# Interface substitutions in a minibinder against a cupin type-2 domain-containing protein

The binder covers a surface of the target, a cupin type-2 domain-containing protein, formed mainly by β-strands and their adjoining loops. Nonpolar side chains lie there among acidic and basic ones, facing a helical minibinder of 80 residues.

Target sequence: MIIDFDKIAEEHIEGFKGGEGKLDVRAFVDDKARIMYSTLRPGACSGKHQHVGSFEAMYVISGELTVYYDDKTEIARVGQLHYCPEGHFHWFENRTDHDVIYLAIVPTLR

Starting binder sequence: DYYQEYLYNEMKDLYERVERALREHGASLSAETRALYRRYLAIFDAARKGGPRGVFRAMLDDDAFRIYADAHRAVDELEQ

In silico complex, binder last:
């Protein structure tokens, strides 16, 4: 199947997973995965969370994403992917004054 | 939104299948499976008050999504 994000309405989220600021998402969701074309607005962040029964892959399309992964701080740039395996903690933020655009894929593990 | 309606209809179908499983097999299901099913019913009941968008937004929560995925798999296995 082909997912066309241009045909998906944008959802506006304040404080994603207990974070701060705005995240705008175009998402496809089924029982296998959440697949989210995401725009993280300047200064916004997610809350810290653990992946249980899933992992997350975040591919950066535009801007640079600051990632807090377990005890590490890393920066994912255009063309790079942040991988959070099952059982690990992460949160992320846009420390810049520009949008960060990324594709997030959260498959279920079973 | 076409994808939000799609998700809503899939989750509504699962809701009806879970209700049927509890009604027809409840005593023979494990306590863990019954609890999982009841959690799924509660999640969908709360979320559907916001229609397809409400259901979609509920699935952005990691715990709610895991319950949906686990309930779907468990019902599929039961019905095989």
């Amino acid at each position: 199947m082909i997912i066309d994000f241009d045909k998906i309405a944008e959802e506006h989220i304040e404080g994603f997973k207990g974070g701060e600021g705005k995240l705008d998402v175009r998402a496809f969701v089924d029982d296998k995965a959440r697949i989210m074309y995401s725009t993280l607005r300047p200064g916004a962040c997610s809350g810290k969370h653990q992946h249980v029964g899933s992992f997350e892959a975040m591919y950066v399309i535009s801007g640079e994403l600051t990632v807090y992964y377990d005890d590490k701080t890393e920066i994912a740039r255009v063309g790079q992917l942040h991988y959070c395996p099952e059982g690990h903690f992460h949160w992320f933020e846009n420390r810049t004054d520009h949008d960060v655009i990324y594709l997030a894929i959260v498959p279920t593990l079973r | 939104d076409y994808y939000q309606e799609y998700l809503y209809n899939e989750m509504k179908d699962l809701y009806e299948r879970v209700e049927r499983a509890l009604r027809e097999h409840g005593a023979s299901l494990s306590a863990e499976t019954r609890a999982l099913y009841r959690r799924y019913l509660a999640i969908f009941d709360a979320a559907r008050k916001g229609g397809p968008r409400g259901v979609f937004r509920a699935m952005l929560d990691d715990d709610a999504f895991r319950i949906y995925a686990d309930a779907h798999r468990a019902v599929d296995e039961l019905e095989q």

All structures and outcomes here are computed, so each verdict reflects a predicted interface and no measured affinity. Each mutant is built on and compared with the baseline, the best design up to that point.

## Leu60Ile and Asp70Lys

The binder with Leu60Ile and Asp70Lys is predicted to match the baseline. In helix 3, Ile60 keeps leucine's contact with target Ile13 and its backbone hydrogen bond to target Arg34, and also reaches target Phe16, without evident benefit. Position 70, in helix 4, makes no lasting contact with either charge. Neither substitution is kept.

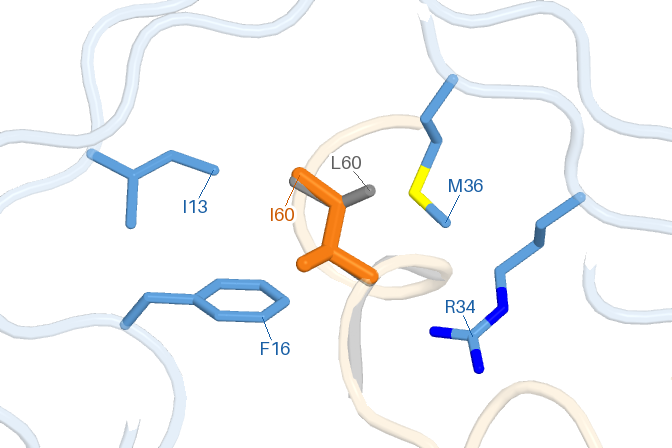
Leu60Ile, with the old side chain in gray, the new one in orange, and target Ile13, Phe16, Arg34 and Met36 in blue. Throughout, dashed lines are the polar contacts of just the one model drawn; the discussion ignores those that don't recur across predictions.

## Arg57Tyr, Asp62Glu and Phe65Tyr

Arg57Tyr, Asp62Glu and Phe65Tyr leave predicted binding about the same. In helix 3, Tyr57 replaces a salt bridge to target Glu11 with a hydrogen bond and packing. In helix 4, Glu62 preserves the salt bridges to target Lys17 and Arg34, while Tyr65 adds hydrogen bonds to the backbone of target Asp30 and Ala33. Gains and losses may cancel, and the baseline stands.

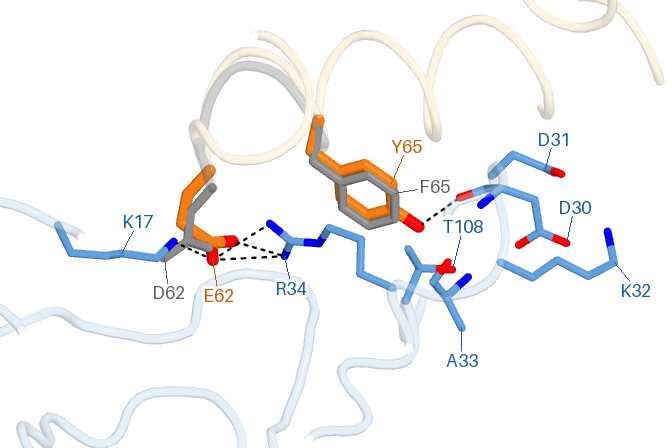
Phe65Tyr and Asp62Glu beside target Lys17, Asp30, Ala33, Arg34 and Thr108.

## Phe65Trp

Following Phe65Trp, the binder is expected to bind far more tightly. Phenylalanine rests against target Val29, Ala33, Arg34 and Thr108. Tryptophan gives up Val29, keeps the others, extends to target Ser54 and Val106, and hydrogen-bonds to the backbone of target Asp30. The indole probably suits this site because it combines a broad packing face with an NH donor. This mutant becomes the baseline.

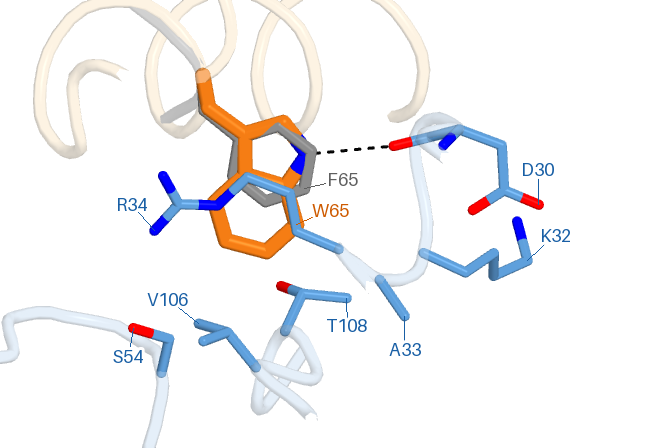
Phe65Trp among target Asp30, Ala33, Arg34, Ser54, Val106 and Thr108.

## Met59Ile

The binder with Met59Ile is predicted to underperform the baseline. Both side chains meet target Val29 from helix 3, so the contacts do not explain the loss. A β-branched residue may fit this helical position less well than flexible methionine, which is retained.

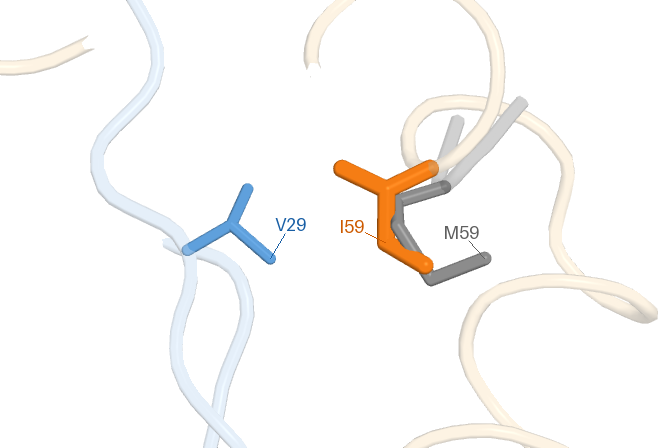
Met59Ile next to target Val29.

## Phe56Tyr and Trp65Phe

Phe56Tyr and Trp65Phe make for a weaker predicted binder. Tyr56, in helix 3, still lies against target Glu11 and Ala27 and adds a hydrogen bond to the latter's backbone. Phe65 regains target Val29 but loses target Asp30, Ser54 and Val106, and binder His72 loses its hydrogen bond to target Asp31. Given the earlier single substitution, removing tryptophan is the likely cause. Both changes are discarded.

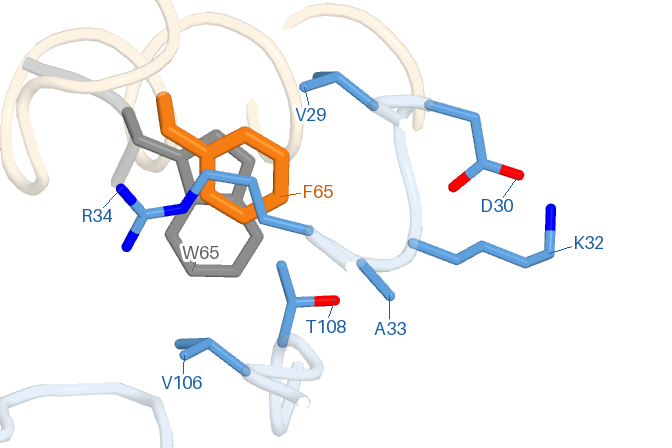
Trp65Phe with target Val29, Asp30, Ala33, Arg34, Val106 and Thr108.

## Asp1Trp

Following Asp1Trp, the binder is expected to bind less tightly. The N-terminal aspartate touches target Ala9 and hydrogen-bonds to its backbone, whereas tryptophan only grazes target Met1 and Lys7. The large ring apparently finds no site that repays the lost bond, and Asp1 stays.

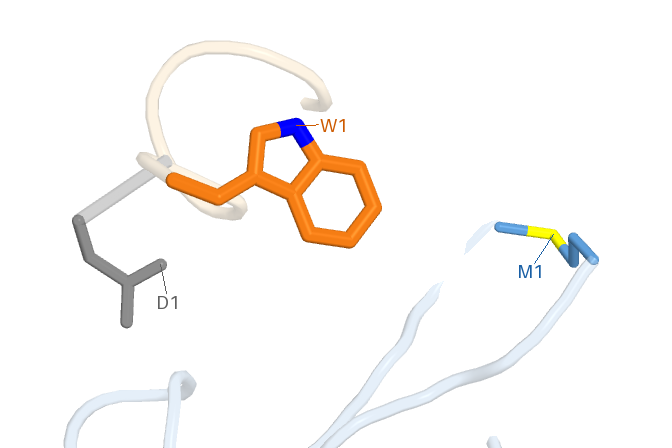
Asp1Trp near target Met1, with the old binder superimposed on the new pose.

## Tyr6Arg and Phe56Leu

The binder with Tyr6Arg and Phe56Leu is predicted to outbind the baseline by a wide margin. In helix 1, Arg6 reaches target Phe28, where tyrosine had no stable partner, and binder Tyr3 gains contact with target Lys7. Leu56 stays against target Glu11 and exchanges target Ala27 for Val29. A smaller aliphatic side chain may fit these strands better, although neither substitution is tested alone. Both enter the baseline.

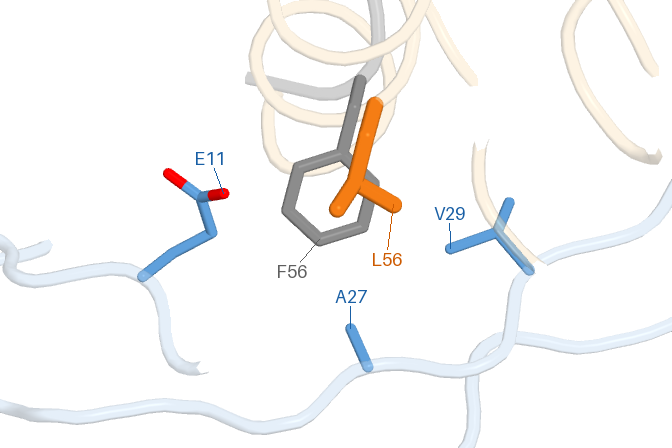
Phe56Leu facing target Glu11, Ala27 and Val29.

## Leu7Val, Arg53His and Arg57His

Leu7Val, Arg53His and Arg57His leave a much weaker binder in the prediction. Val7, in helix 1, preserves the contact with target Val29. In helix 3, both salt bridges to target Glu11 disappear: His53 offers a hydrogen bond instead, and His57 scarcely reaches the target. Histidine is shorter than arginine and mostly neutral, so a poorer hold on this carboxylate is a plausible cause. None of the three is kept.

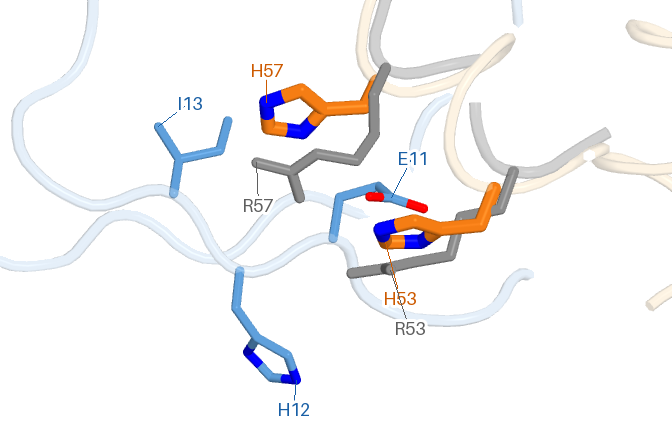
Arg53His and Arg57His opposite target Glu11, His12 and Ile13.

## Trp65Gln

Following Trp65Gln, the binder is expected to hold the target less tightly. Glutamine keeps the hydrogen bond to the backbone of target Asp30, touches target Arg34 and hydrogen-bonds to target Thr108, but loses the packing against target Ala33, Ser54 and Val106. Hydrogen bonding therefore seems unable to replace the indole's breadth. Trp65 remains.

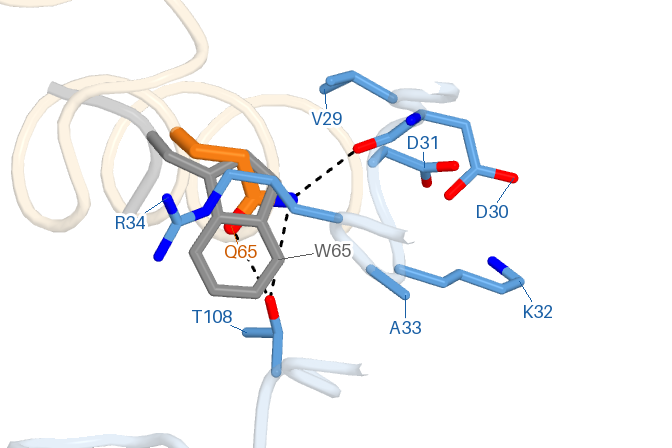
Trp65Gln beside target Asp30, Ala33, Arg34 and Thr108.

## Arg66Asp

The binder with Arg66Asp roughly matches the baseline in computed binding. In helix 4, Arg66 only brushes target Val52, whereas aspartate forms a salt bridge with target Arg110. Binder Asp70 also meets that arginine, and binder Ala69 loses contact with target Asp31. The new ion pair may barely repay the cost of shedding water, and it is not adopted here.

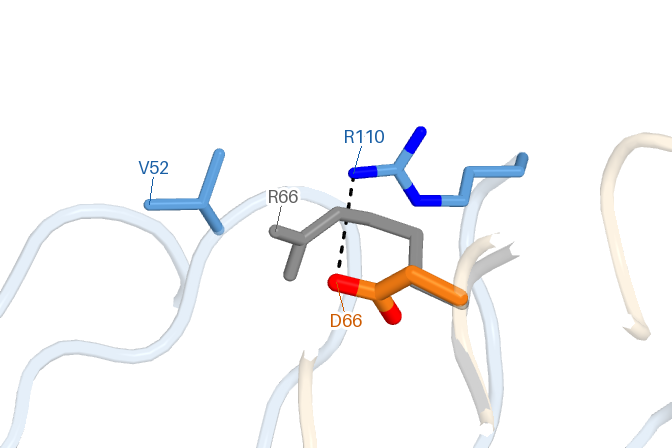
Arg66Asp with target Val52 and Arg110.

## Arg39Glu, Arg66Asp and Ala74Arg

Arg39Glu, Arg66Asp and Ala74Arg yield a stronger predicted binder. Binder Asp66 and Asp70 again engage target Arg110, and binder Ala69 shifts from target Asp31 to Thr108. Positions 39, in helix 2, and 74, in helix 4, have no persistent target contact before or after. Since Arg66Asp alone is neutral, these two may help indirectly, perhaps through charge distribution or helix positioning. All three are carried forward.

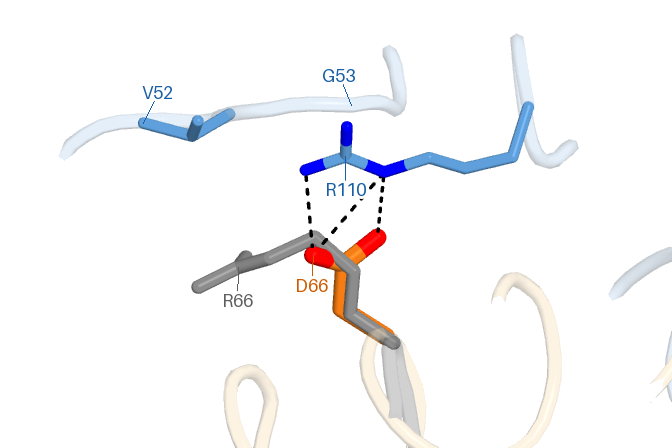
Arg66Asp near target Val52, Gly53 and Arg110.

## Asp61Trp and Tyr68Asn

Following Asp61Trp and Tyr68Asn, the binder is expected to bind far less tightly. Loop position 61 stays at the fringe of the interface. In helix 4, Tyr68 lies across target Asp30 and Asp31, which the shorter asparagine hardly reaches, and binder Met59 loses its backbone hydrogen bond to target Arg34. Lost aromatic packing, a disturbed loop or both could be responsible. The baseline is unchanged.

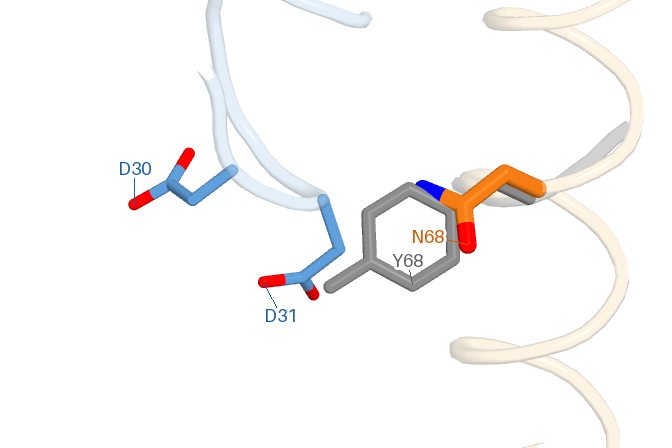
Tyr68Asn alongside target Asp30 and Asp31.

## Leu56Phe and Arg57Asn

The binder with Leu56Phe and Arg57Asn is predicted to fall short of the baseline. Phe56 keeps leucine's partners and adds target Ala27. Asn57 loses the salt bridge to target Glu11 and the hydrogen bond to the backbone of target His12, and binder Arg53 no longer packs against that glutamate. Either the shorter reach at 57 or the restored ring at 56 could account for the decline. Neither is kept.

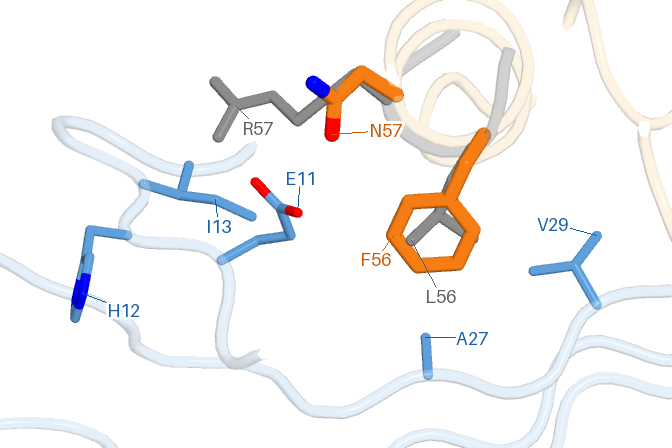
Leu56Phe and Arg57Asn with target Glu11, His12, Ile13, Ala27 and Val29.

## Gln4Arg and Arg6Asp

Gln4Arg and Arg6Asp leave an about equally good binder in the model. In helix 1, Arg4 turns a marginal contact into a salt bridge with target Glu11, and elsewhere binder Asp70 pairs with target Arg110. Arg6 only skims target Met1 and Phe28 in this baseline, and Asp6 has no steady partner. Arginine at 6 thus appears dispensable, unless the new pairs mask its loss. The baseline stands.

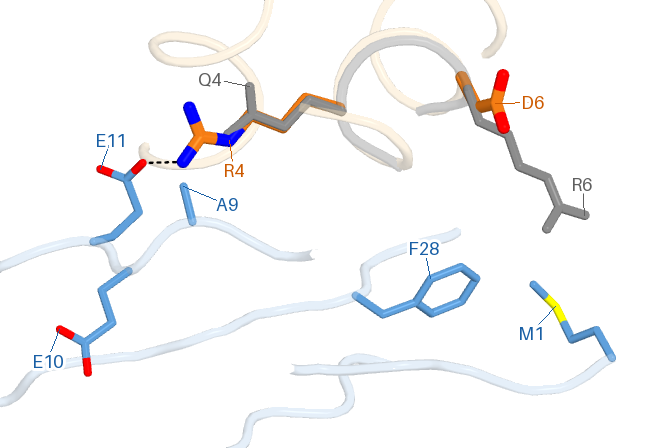
Gln4Arg and Arg6Asp near target Met1, Ala9, Glu11 and Phe28.

## Asp61Gln, Ala69Asn and Arg73Gln

Following Asp61Gln, Ala69Asn and Arg73Gln, much weaker binding is expected. Position 61 remains peripheral. In helix 4, Asn69 contacts target Asp31 instead of Thr108, and Gln73 largely lets go of target Arg110, although binder Asp70 gains a salt bridge there. Binder Trp65 also loses target Ser54, suggesting that the helix sits differently, perhaps because of added bulk at 69. The individual effects are unresolved, and all three are discarded.

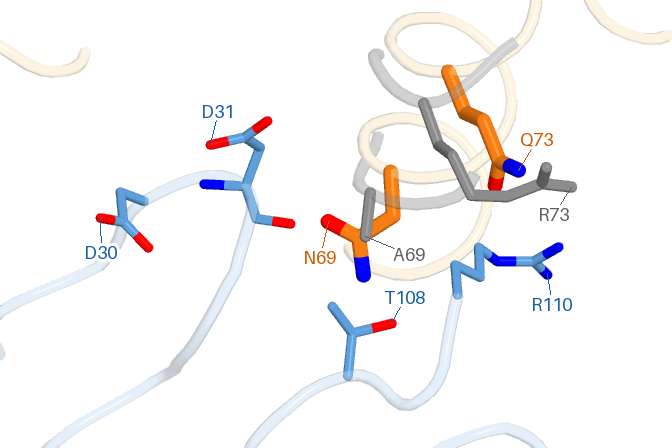
Ala69Asn and Arg73Gln with target Asp30, Asp31, Thr108 and Arg110.

## Asp62Glu

The binder with Asp62Glu is predicted to be on a par with the baseline. Glutamate retains the salt bridges to target Lys17 and Arg34 and adds hydrogen bonds to target His51 and Ser54, while binder Met59 loses its backbone bond to target Arg34. Either acid seems to satisfy this basic site, and Asp62 stays.

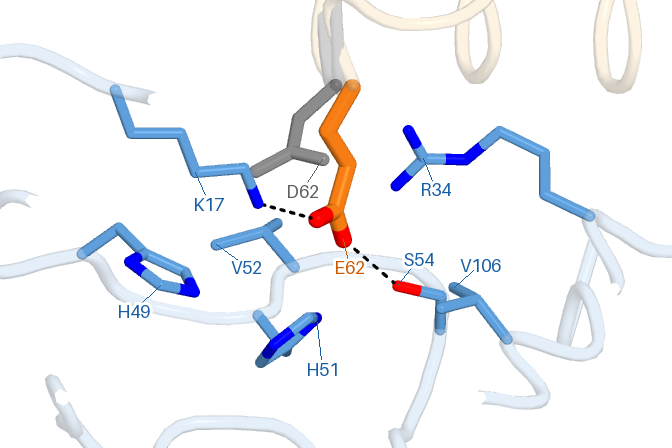
Asp62Glu among target Lys17, Arg34, His51 and Ser54.

## The resulting design and the target's preferences

The best design carries Tyr6Arg, Arg39Glu, Phe56Leu, Phe65Trp, Arg66Asp and Ala74Arg. Its interface is modelled with confidence, and it is predicted to bind far better than the starting binder.

Final binder sequence: DYYQERLYNEMKDLYERVERALREHGASLSAETRALYREYLAIFDAARKGGPRGVLRAMLDDDAWDIYADAHRRVDELEQ

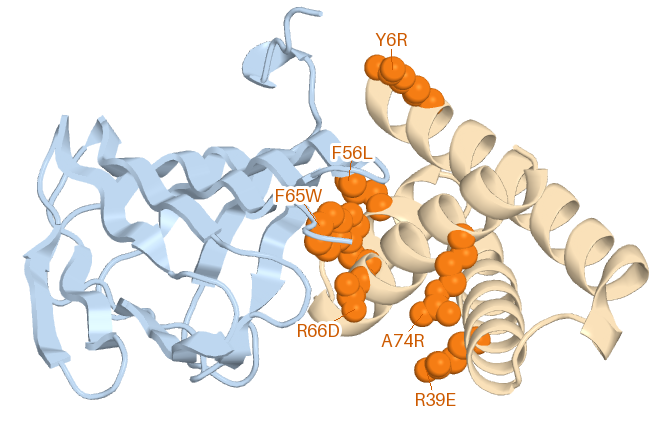
The whole final complex, with the target in pale blue, the binder in pale orange and the side chains that differ from the start as orange spheres.

The predictions most clearly favor tryptophan at binder position 65, where it bonds to the backbone of target Asp30 and packs as far as target Ser54 and Val106. Elsewhere on helix 4, they favor an acid at 62 for target Lys17 and Arg34. Combined substitutions also support an aromatic residue at 68, a small one at 69 and arginine at 73. Binder Asp66 complements target Arg110, but a gain appears only alongside binder Glu39 and Arg74.

On helix 3, the favored arrangement sets Leu56 and Met59 against target Val29, with Arg53 and Arg57 reaching target Glu11, although the case for leucine and the arginines also rests on combined changes. Tyrosine at 57, which maintains contact with that glutamate, is tolerated in one combination. Near the N terminus, binder Asp1 bonds to the target backbone, while binder Tyr3 and Leu7 cover target Ile8, Phe28 and Val29.

The predictions disfavor phenylalanine or glutamine at binder position 65, isoleucine at 59, tryptophan at 1, and combinations that pull side chains back from target Glu11, Asp30, Asp31 or Arg110. An extra salt bridge or hydrogen bond does not by itself ensure better predicted binding.